The target is the type III secretion chaperone CesT from Aeromonas.

Target sequence: MTLQAVLDDFSTRWGFPPLRLDETRRCQLLVDDKLPLFFFEQESDDETTLMLMASIGILSREPARRLQTLELLAQGNYAGIATGGQTLALSPDGRQLVLFGKRPLSQLSAGALGAWLEQLTGQALEWQARLAMQEQQIPAEPPAPAQRDAVRI

Starting nanobody, numbered sequentially along the chain: QVQLVESGGGLVQAGGSLKVSCAASGRTFRAYALAWFRQAPGKEREFVSGISIFGVTKYADSVKGRFTISRDNTKNTVSLQMDSLKPEDTAVYYCAAGRLLPDDDYKEERFDYWGQGTQVTVSS

The two are predicted to dock like this:
């Protein structure tokens, strides 16, 4: 069963608009016009993997605030409890804060994907709120690069 | 973090309808699954209905087809429309918020936040 077939079954069962992987093996959801969620299909020698990634904030350029935020992320990753087993991270360009997880296609069904997406979304919304409380400025714009037409839910 | 307050309970004739509502406060209400439980005198509290953060609903067999759960994330409310009420629906109805794990059946231990309950009485 392909990842696209799992996505089709999931979107039908959950009543979402169709989730189509584009030519770069990606698609996107936008929850409540404020939480971007990205799907990345990755292939390796042995199996296909789906990565789910939520953009939870923008890291400040101010050094003391960068330190505070990165320390919070490191503490949040401790033992996986505050992330539901997902991973908090900073994008390679040092700007975007994300919560992500990966699962092989062999462990996915529409039901398993739905449960995983609900759990990740709940954790991401809480982290987004937690990080916003720490910042004195709230970002006015959503993350722009690589954004495609998002399925809105 | 989340405070829940039920309203809308009361006395209604069998076959009638009633809507109970639960108002929530808290920054992360949107991040929780929501549920209604009920407890009749002398019985254990039981699951009635639930709605996930994406709006996926679940109903106990005894209420399916008669009850409708909905959530309004703008107003931070969850509601239960109860139609075709029977005397056995008489109970205190509790609103709850929590986080579900994969394949969970809305077990009570998943719910960290509970309202005080509202009485629904269905007369013959």

All structures and binding effects described here are computed predictions, not measurements.

The first candidate carries R27P and T28H in CDR1 and I53K in CDR2. In the starting design, Arg27 rests on the target's Ala129 and Met133, Thr28 on its Glu126, and Ile53 on its Glu118 and Thr121. Predicted affinity falls sharply, and no reliable pose emerges. Proline may distort the loop, or lysine may suit Ile53's slot poorly. The starting design remains the best design so far.

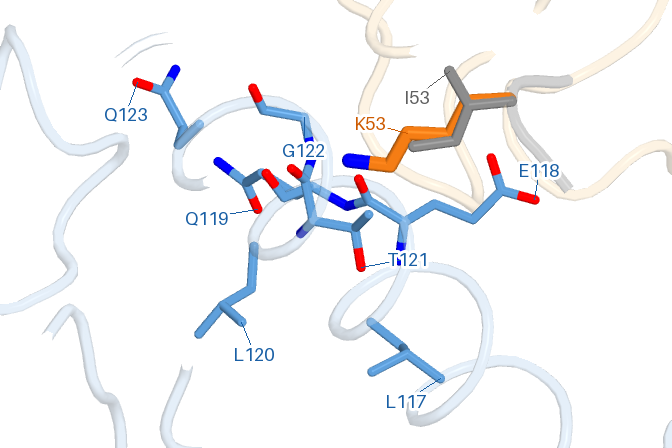
I53K overlaid on the earlier pose near target Glu118 and Thr121, with the old side chain gray, the new one orange and target residues blue. In every panel, a dashed line is a polar contact in that particular model; a bond that most other predictions lack is treated as absent in the text.

Next come R27K, Y32F and V56I. Besides Arg27, these alter Tyr32, which hydrogen-bonds to the target's Glu126, and Val56, which leans on its Trp14. Predicted binding is much weaker, with no dependable placement. The mutations look conservative, but phenylalanine lacks the hydroxyl for that hydrogen bond, which is one possible cause.

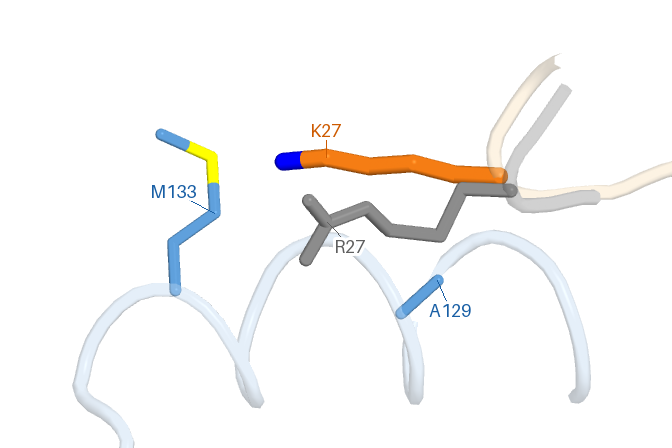
R27K beside target Ala129 and Met133.

S52I and R99K change two partners of the target's glutamates. Ser52 hydrogen-bonds to Glu118, while Arg99 in CDR3 forms a salt bridge with Glu126 and touches Gln123. This candidate is expected to be a far weaker binder, and its pose is uncertain. Isoleucine has no side-chain hydrogen-bond donor, and lysine keeps the charge without arginine's broad, flat head, so either could be responsible.

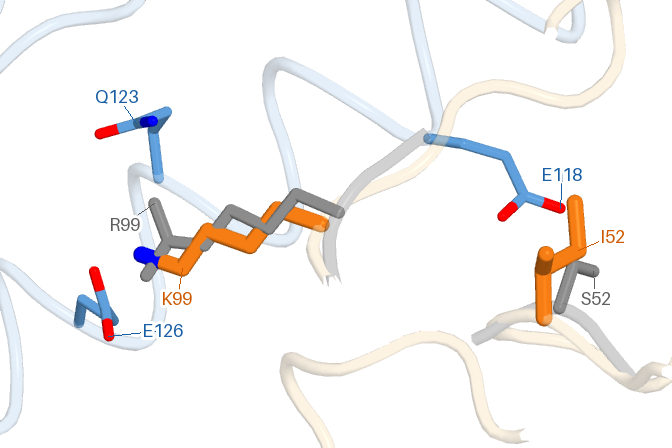
S52I and R99K on the earlier pose, with target Glu118, Gln123 and Glu126.

Another candidate combines R30K with Y32F. Arg30 makes a salt bridge to the target's Asp32 and lies against its Leu125, while the binder's Tyr32 bonds to Glu126. Predicted affinity drops steeply, leaving no trustworthy pose. Both candidates with Y32F fare badly, which suggests the hydroxyl matters, though neither tests it alone.

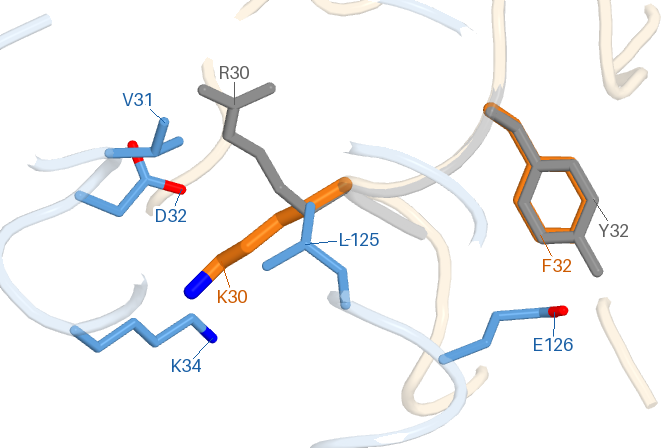
R30K and Y32F on the earlier pose, near target Asp32, Leu125 and Glu126.

I53L rearranges the side chain lying on the target's Glu118 and Thr121, and L100F enlarges a CDR3 residue with no consistent contact. Predicted binding is about the same. Leu53 keeps Thr121 but loses Glu118, while Phe100 reaches the target's Gln119. The gain and loss may cancel, and neither mutation is kept.

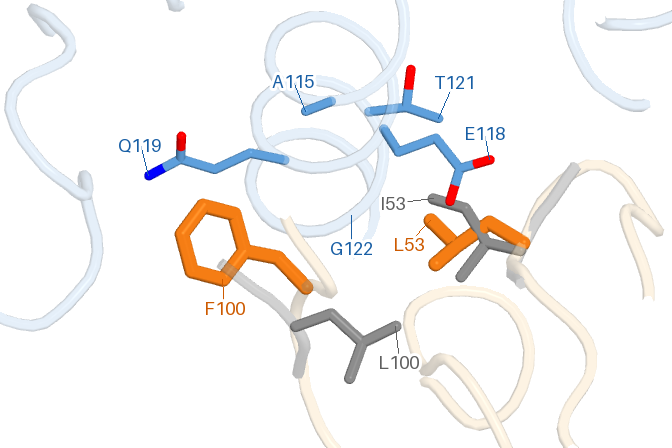
I53L and L100F near target Glu118, Gln119 and Thr121.

I53Q puts an amide at that same spot, while P102W replaces a CDR3 proline sitting on the target's Ala115. Predicted binding weakens greatly, and the nanobody cannot be placed with confidence. Glutamine may be too polar for position 53, or tryptophan too bulky so close to the target helix.

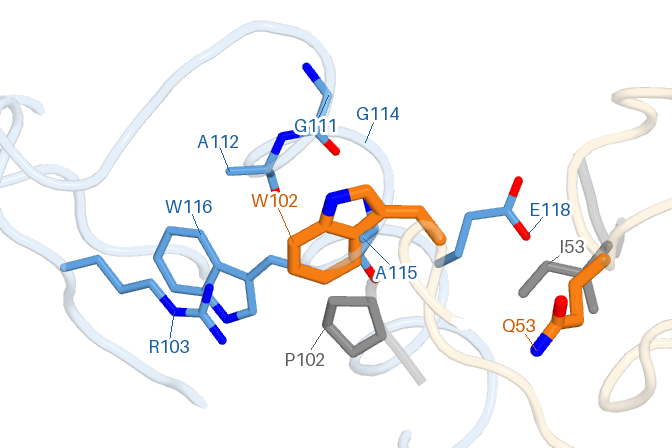
I53Q and P102W on the earlier pose, near target Gly114, Ala115 and Glu118.

R27L and F54D follow. Arg27 touches the target's Ala129 and Met133, and Phe54 in CDR2 nestles among its Trp14, Phe16, Leu117, Glu118, Thr121 and Ile153. Predicted affinity falls a long way, with no credible pose. Aspartate is the likelier culprit, since it would bury a negative charge in a largely hydrophobic pocket beside a glutamate.

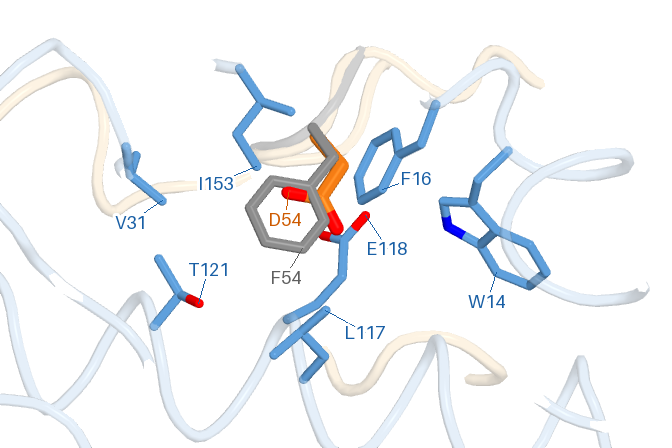
F54D on the earlier pose, among target Trp14, Phe16, Leu117 and Glu118.

R27Q and R99A remove two arginines, the first lying on the target's Ala129 and Met133, the second paired with its Glu126. The result is expected to bind far more weakly and has no settled pose. Alanine cannot form a salt bridge, and losing two positive charges probably hurts against this acidic surface.

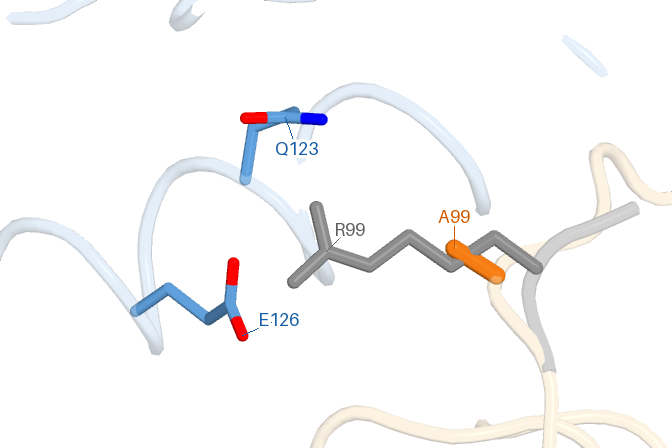
R99A on the earlier pose, facing target Gln123 and Glu126.

I53R adds a charge where isoleucine meets the target's Glu118 and Thr121, and Y106D changes a CDR3 residue with no regular target contact. Predicted binding is again much weaker, and the placement is unreliable. Lysine, glutamine and arginine at 53 all appear in poor candidates while leucine is tolerated, hinting that the position prefers a compact hydrocarbon. Losing Tyr106 could also unsettle the loop.

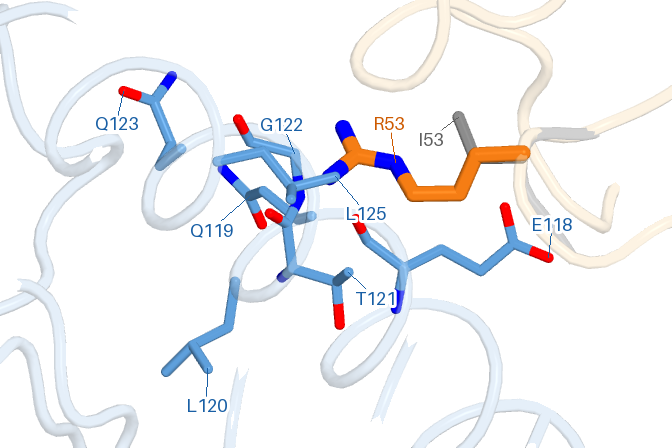
I53R on the earlier pose, near target Glu118, Thr121 and Leu125.

R27W brings a large ring to the contact with the target's Ala129 and Met133, and F54V shrinks the residue in its hydrophobic pocket. Predicted affinity is far lower, without a convincing pose. Valine may be too short to fill the pocket, although tryptophan could contribute.

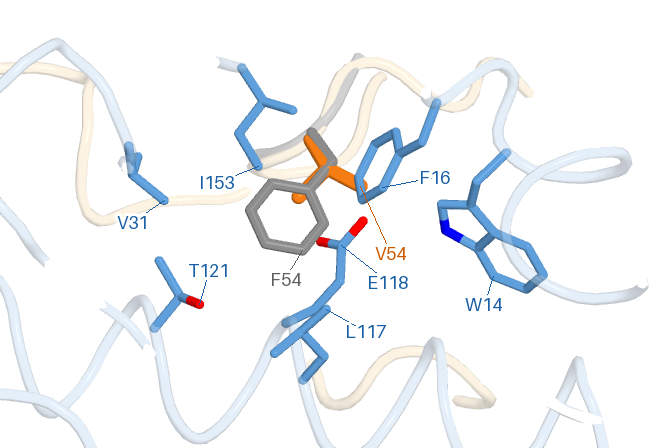
F54V on the earlier pose, among target Trp14, Phe16, Leu117 and Ile153.

T28L, F54L and R99Y alter the pocket residue Phe54 and two residues that touch the target's Glu126, Thr28 and Arg99. This is expected to be a much weaker binder, and no clear pose is found. Tyrosine gives up the salt bridge and Leu28 puts hydrocarbon beside the acid, so the result says little about Leu54 itself.

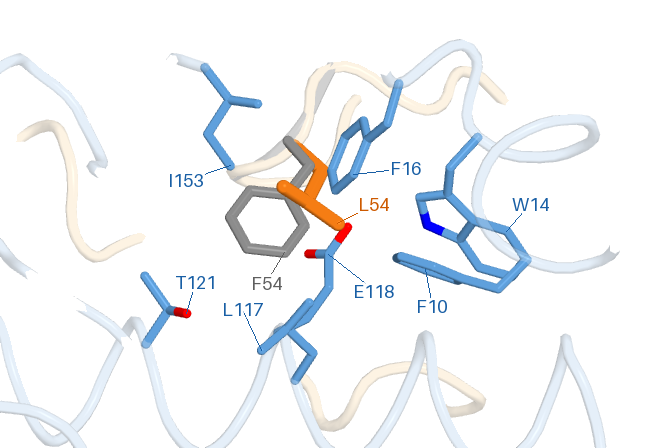
F54L on the earlier pose, among target Trp14, Phe16, Leu117 and Thr121.

R30T and R99K change the arginines that pair with the target's Asp32 and Glu126, respectively. Predicted affinity falls heavily, and the pose is unresolved. Disturbing both salt bridges together may be too costly. Every candidate lacking Arg99 has fared badly, though always with other mutations present.

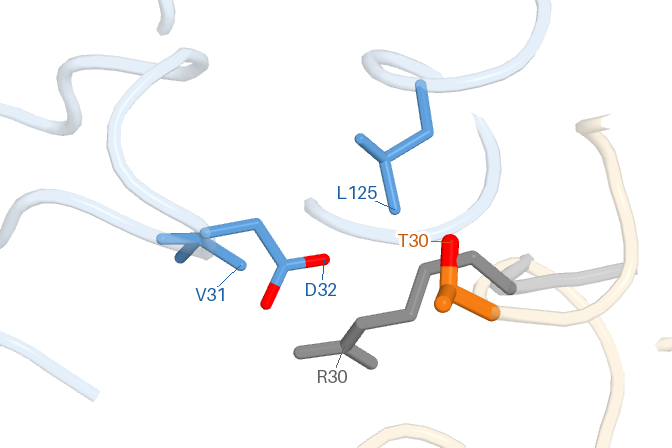
R30T on the earlier pose, near target Val31, Asp32 and Leu125.

Still working from the starting design, the next candidate combines F54L, G55R and E108P. Phe54 fills the pocket, while Gly55 beside it and Glu108 in CDR3 have no stable target contacts. Predicted affinity rises, and this becomes the best design so far.

Leu54 contacts the target's Phe16, Leu117, Glu118 and Thr121, and its backbone hydrogen-bonds to Glu118. Arg55 forms a salt bridge with the target's Asp32, which also gains a hydrogen bond from framework Asn73. Pro108 makes no lasting contact. Elsewhere, the binder's Ala31 reaches Glu126, Ile53 slips off Glu118, and Arg30 comes close to the target's like-charged Lys34. The new bonds plausibly explain the gain, but no single mutation can be credited, especially as F54L also appeared in a poor candidate.

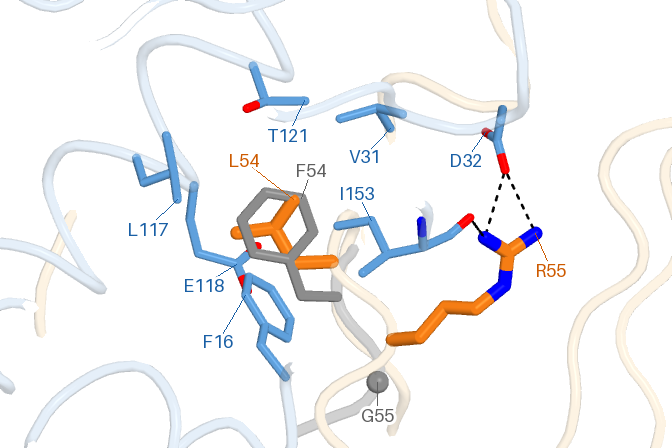
F54L and G55R with target Phe16, Asp32, Leu117 and Glu118.

On this new background, R27A and R30S trim CDR1. Arg27 now touches only the target's Met133, while Arg30 pairs with its Asp32 and lies against Lys34 and Leu125. Predicted binding is essentially unchanged. Ala27 has no steady partner, Ser30 only grazes the three residues Arg30 touched, and Thr28 loses the target's Glu126. Arg55 may be enough to satisfy Asp32, and relieving repulsion from Lys34 may offset the lost contacts. Neither mutation is carried forward.

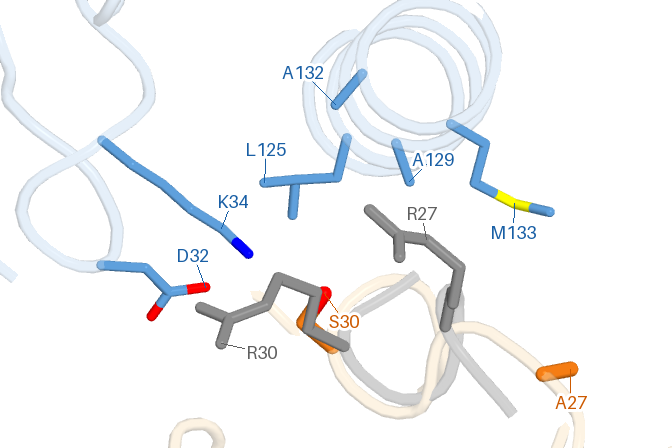
R27A and R30S near target Asp32, Lys34, Leu125 and Met133.

R30N again replaces the arginine paired with the target's Asp32, and L54H changes the leucine lying against its Phe16, Leu117, Glu118 and Thr121. Predicted binding is far weaker, with no reliable pose, and both are discarded. Since serine was tolerated at 30, suspicion falls on burying a polar histidine in the pocket.

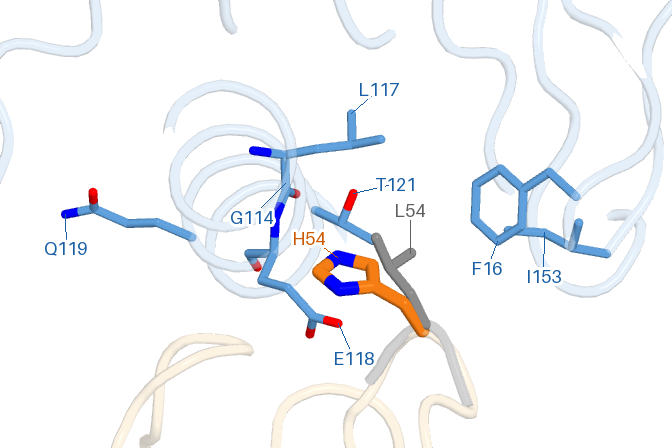
L54H on the earlier pose, among target Phe16, Leu117, Glu118 and Thr121.

L101P and P102I shift a proline one place back in CDR3. In the best design so far, neither Leu101 nor Pro102 holds a steady target contact. Predicted binding is stronger, and both mutations are kept.

Ile102 packs against the target's Trp14, Gly114 and Glu118, while Pro101 still has no regular partner. The binder's Asp103 also reaches Trp14, Arg99 settles on Gly122, and Ile53 regains Glu118. Isoleucine probably suits the exposed tryptophan ring and the space left by glycine, and the relocated proline may help present it, but the two are not tested separately.

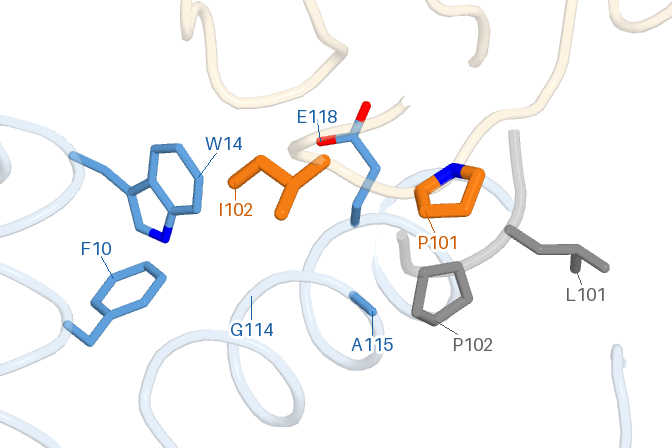
L101P and P102I near target Trp14, Gly114 and Glu118, with the old binder laid onto the new pose.

This candidate is the best overall, carrying F54L, G55R, L101P, P102I and E108P. It is expected to be a much stronger binder than the starting design, though confidence in its modelled interface is only moderate.

Final sequence: QVQLVESGGGLVQAGGSLKVSCAASGRTFRAYALAWFRQAPGKEREFVSGISILRVTKYADSVKGRFTISRDNTKNTVSLQMDSLKPEDTAVYYCAAGRLPIDDDYKPERFDYWGQGTQVTVSS

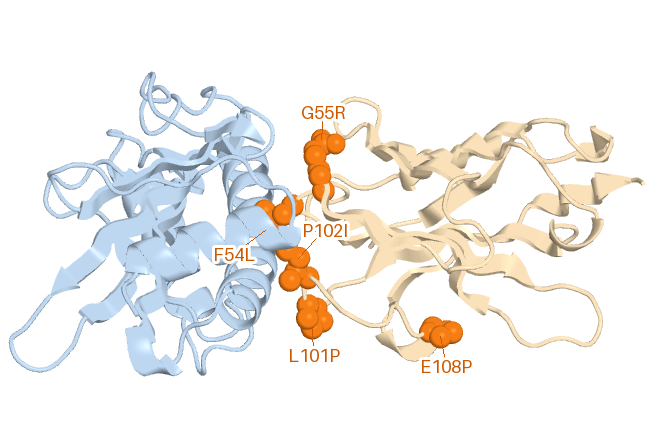
The final complex, with the target pale blue, the binder pale orange and side chains that differ from the start as orange spheres.

For this target, the predictions favor hydrophobic packing bordered by partners for three acidic residues. Binder position 54 suits leucine or phenylalanine in the pocket formed by the target's Phe16, Leu117, Thr121 and Ile153. Aliphatic side chains fit at 53 against Thr121, and at 56 and 102 against Trp14. The target's Glu118 takes hydrogen bonds from Ser52 and the CDR2 backbone, its Glu126 pairs with Tyr32 and Arg99, and its Asp32 with Arg30, Arg55 and Asn73. With Arg55 present, the arginines at 27 and 30 appear dispensable.

The predictions argue against polar or charged side chains at 53 and 54, a residue as short as valine at 54, and removing Arg99 or the hydroxyls of Tyr32 and Ser52. Tryptophan at 102 is also suspect. Each of these cautions is inferred from candidates carrying several mutations.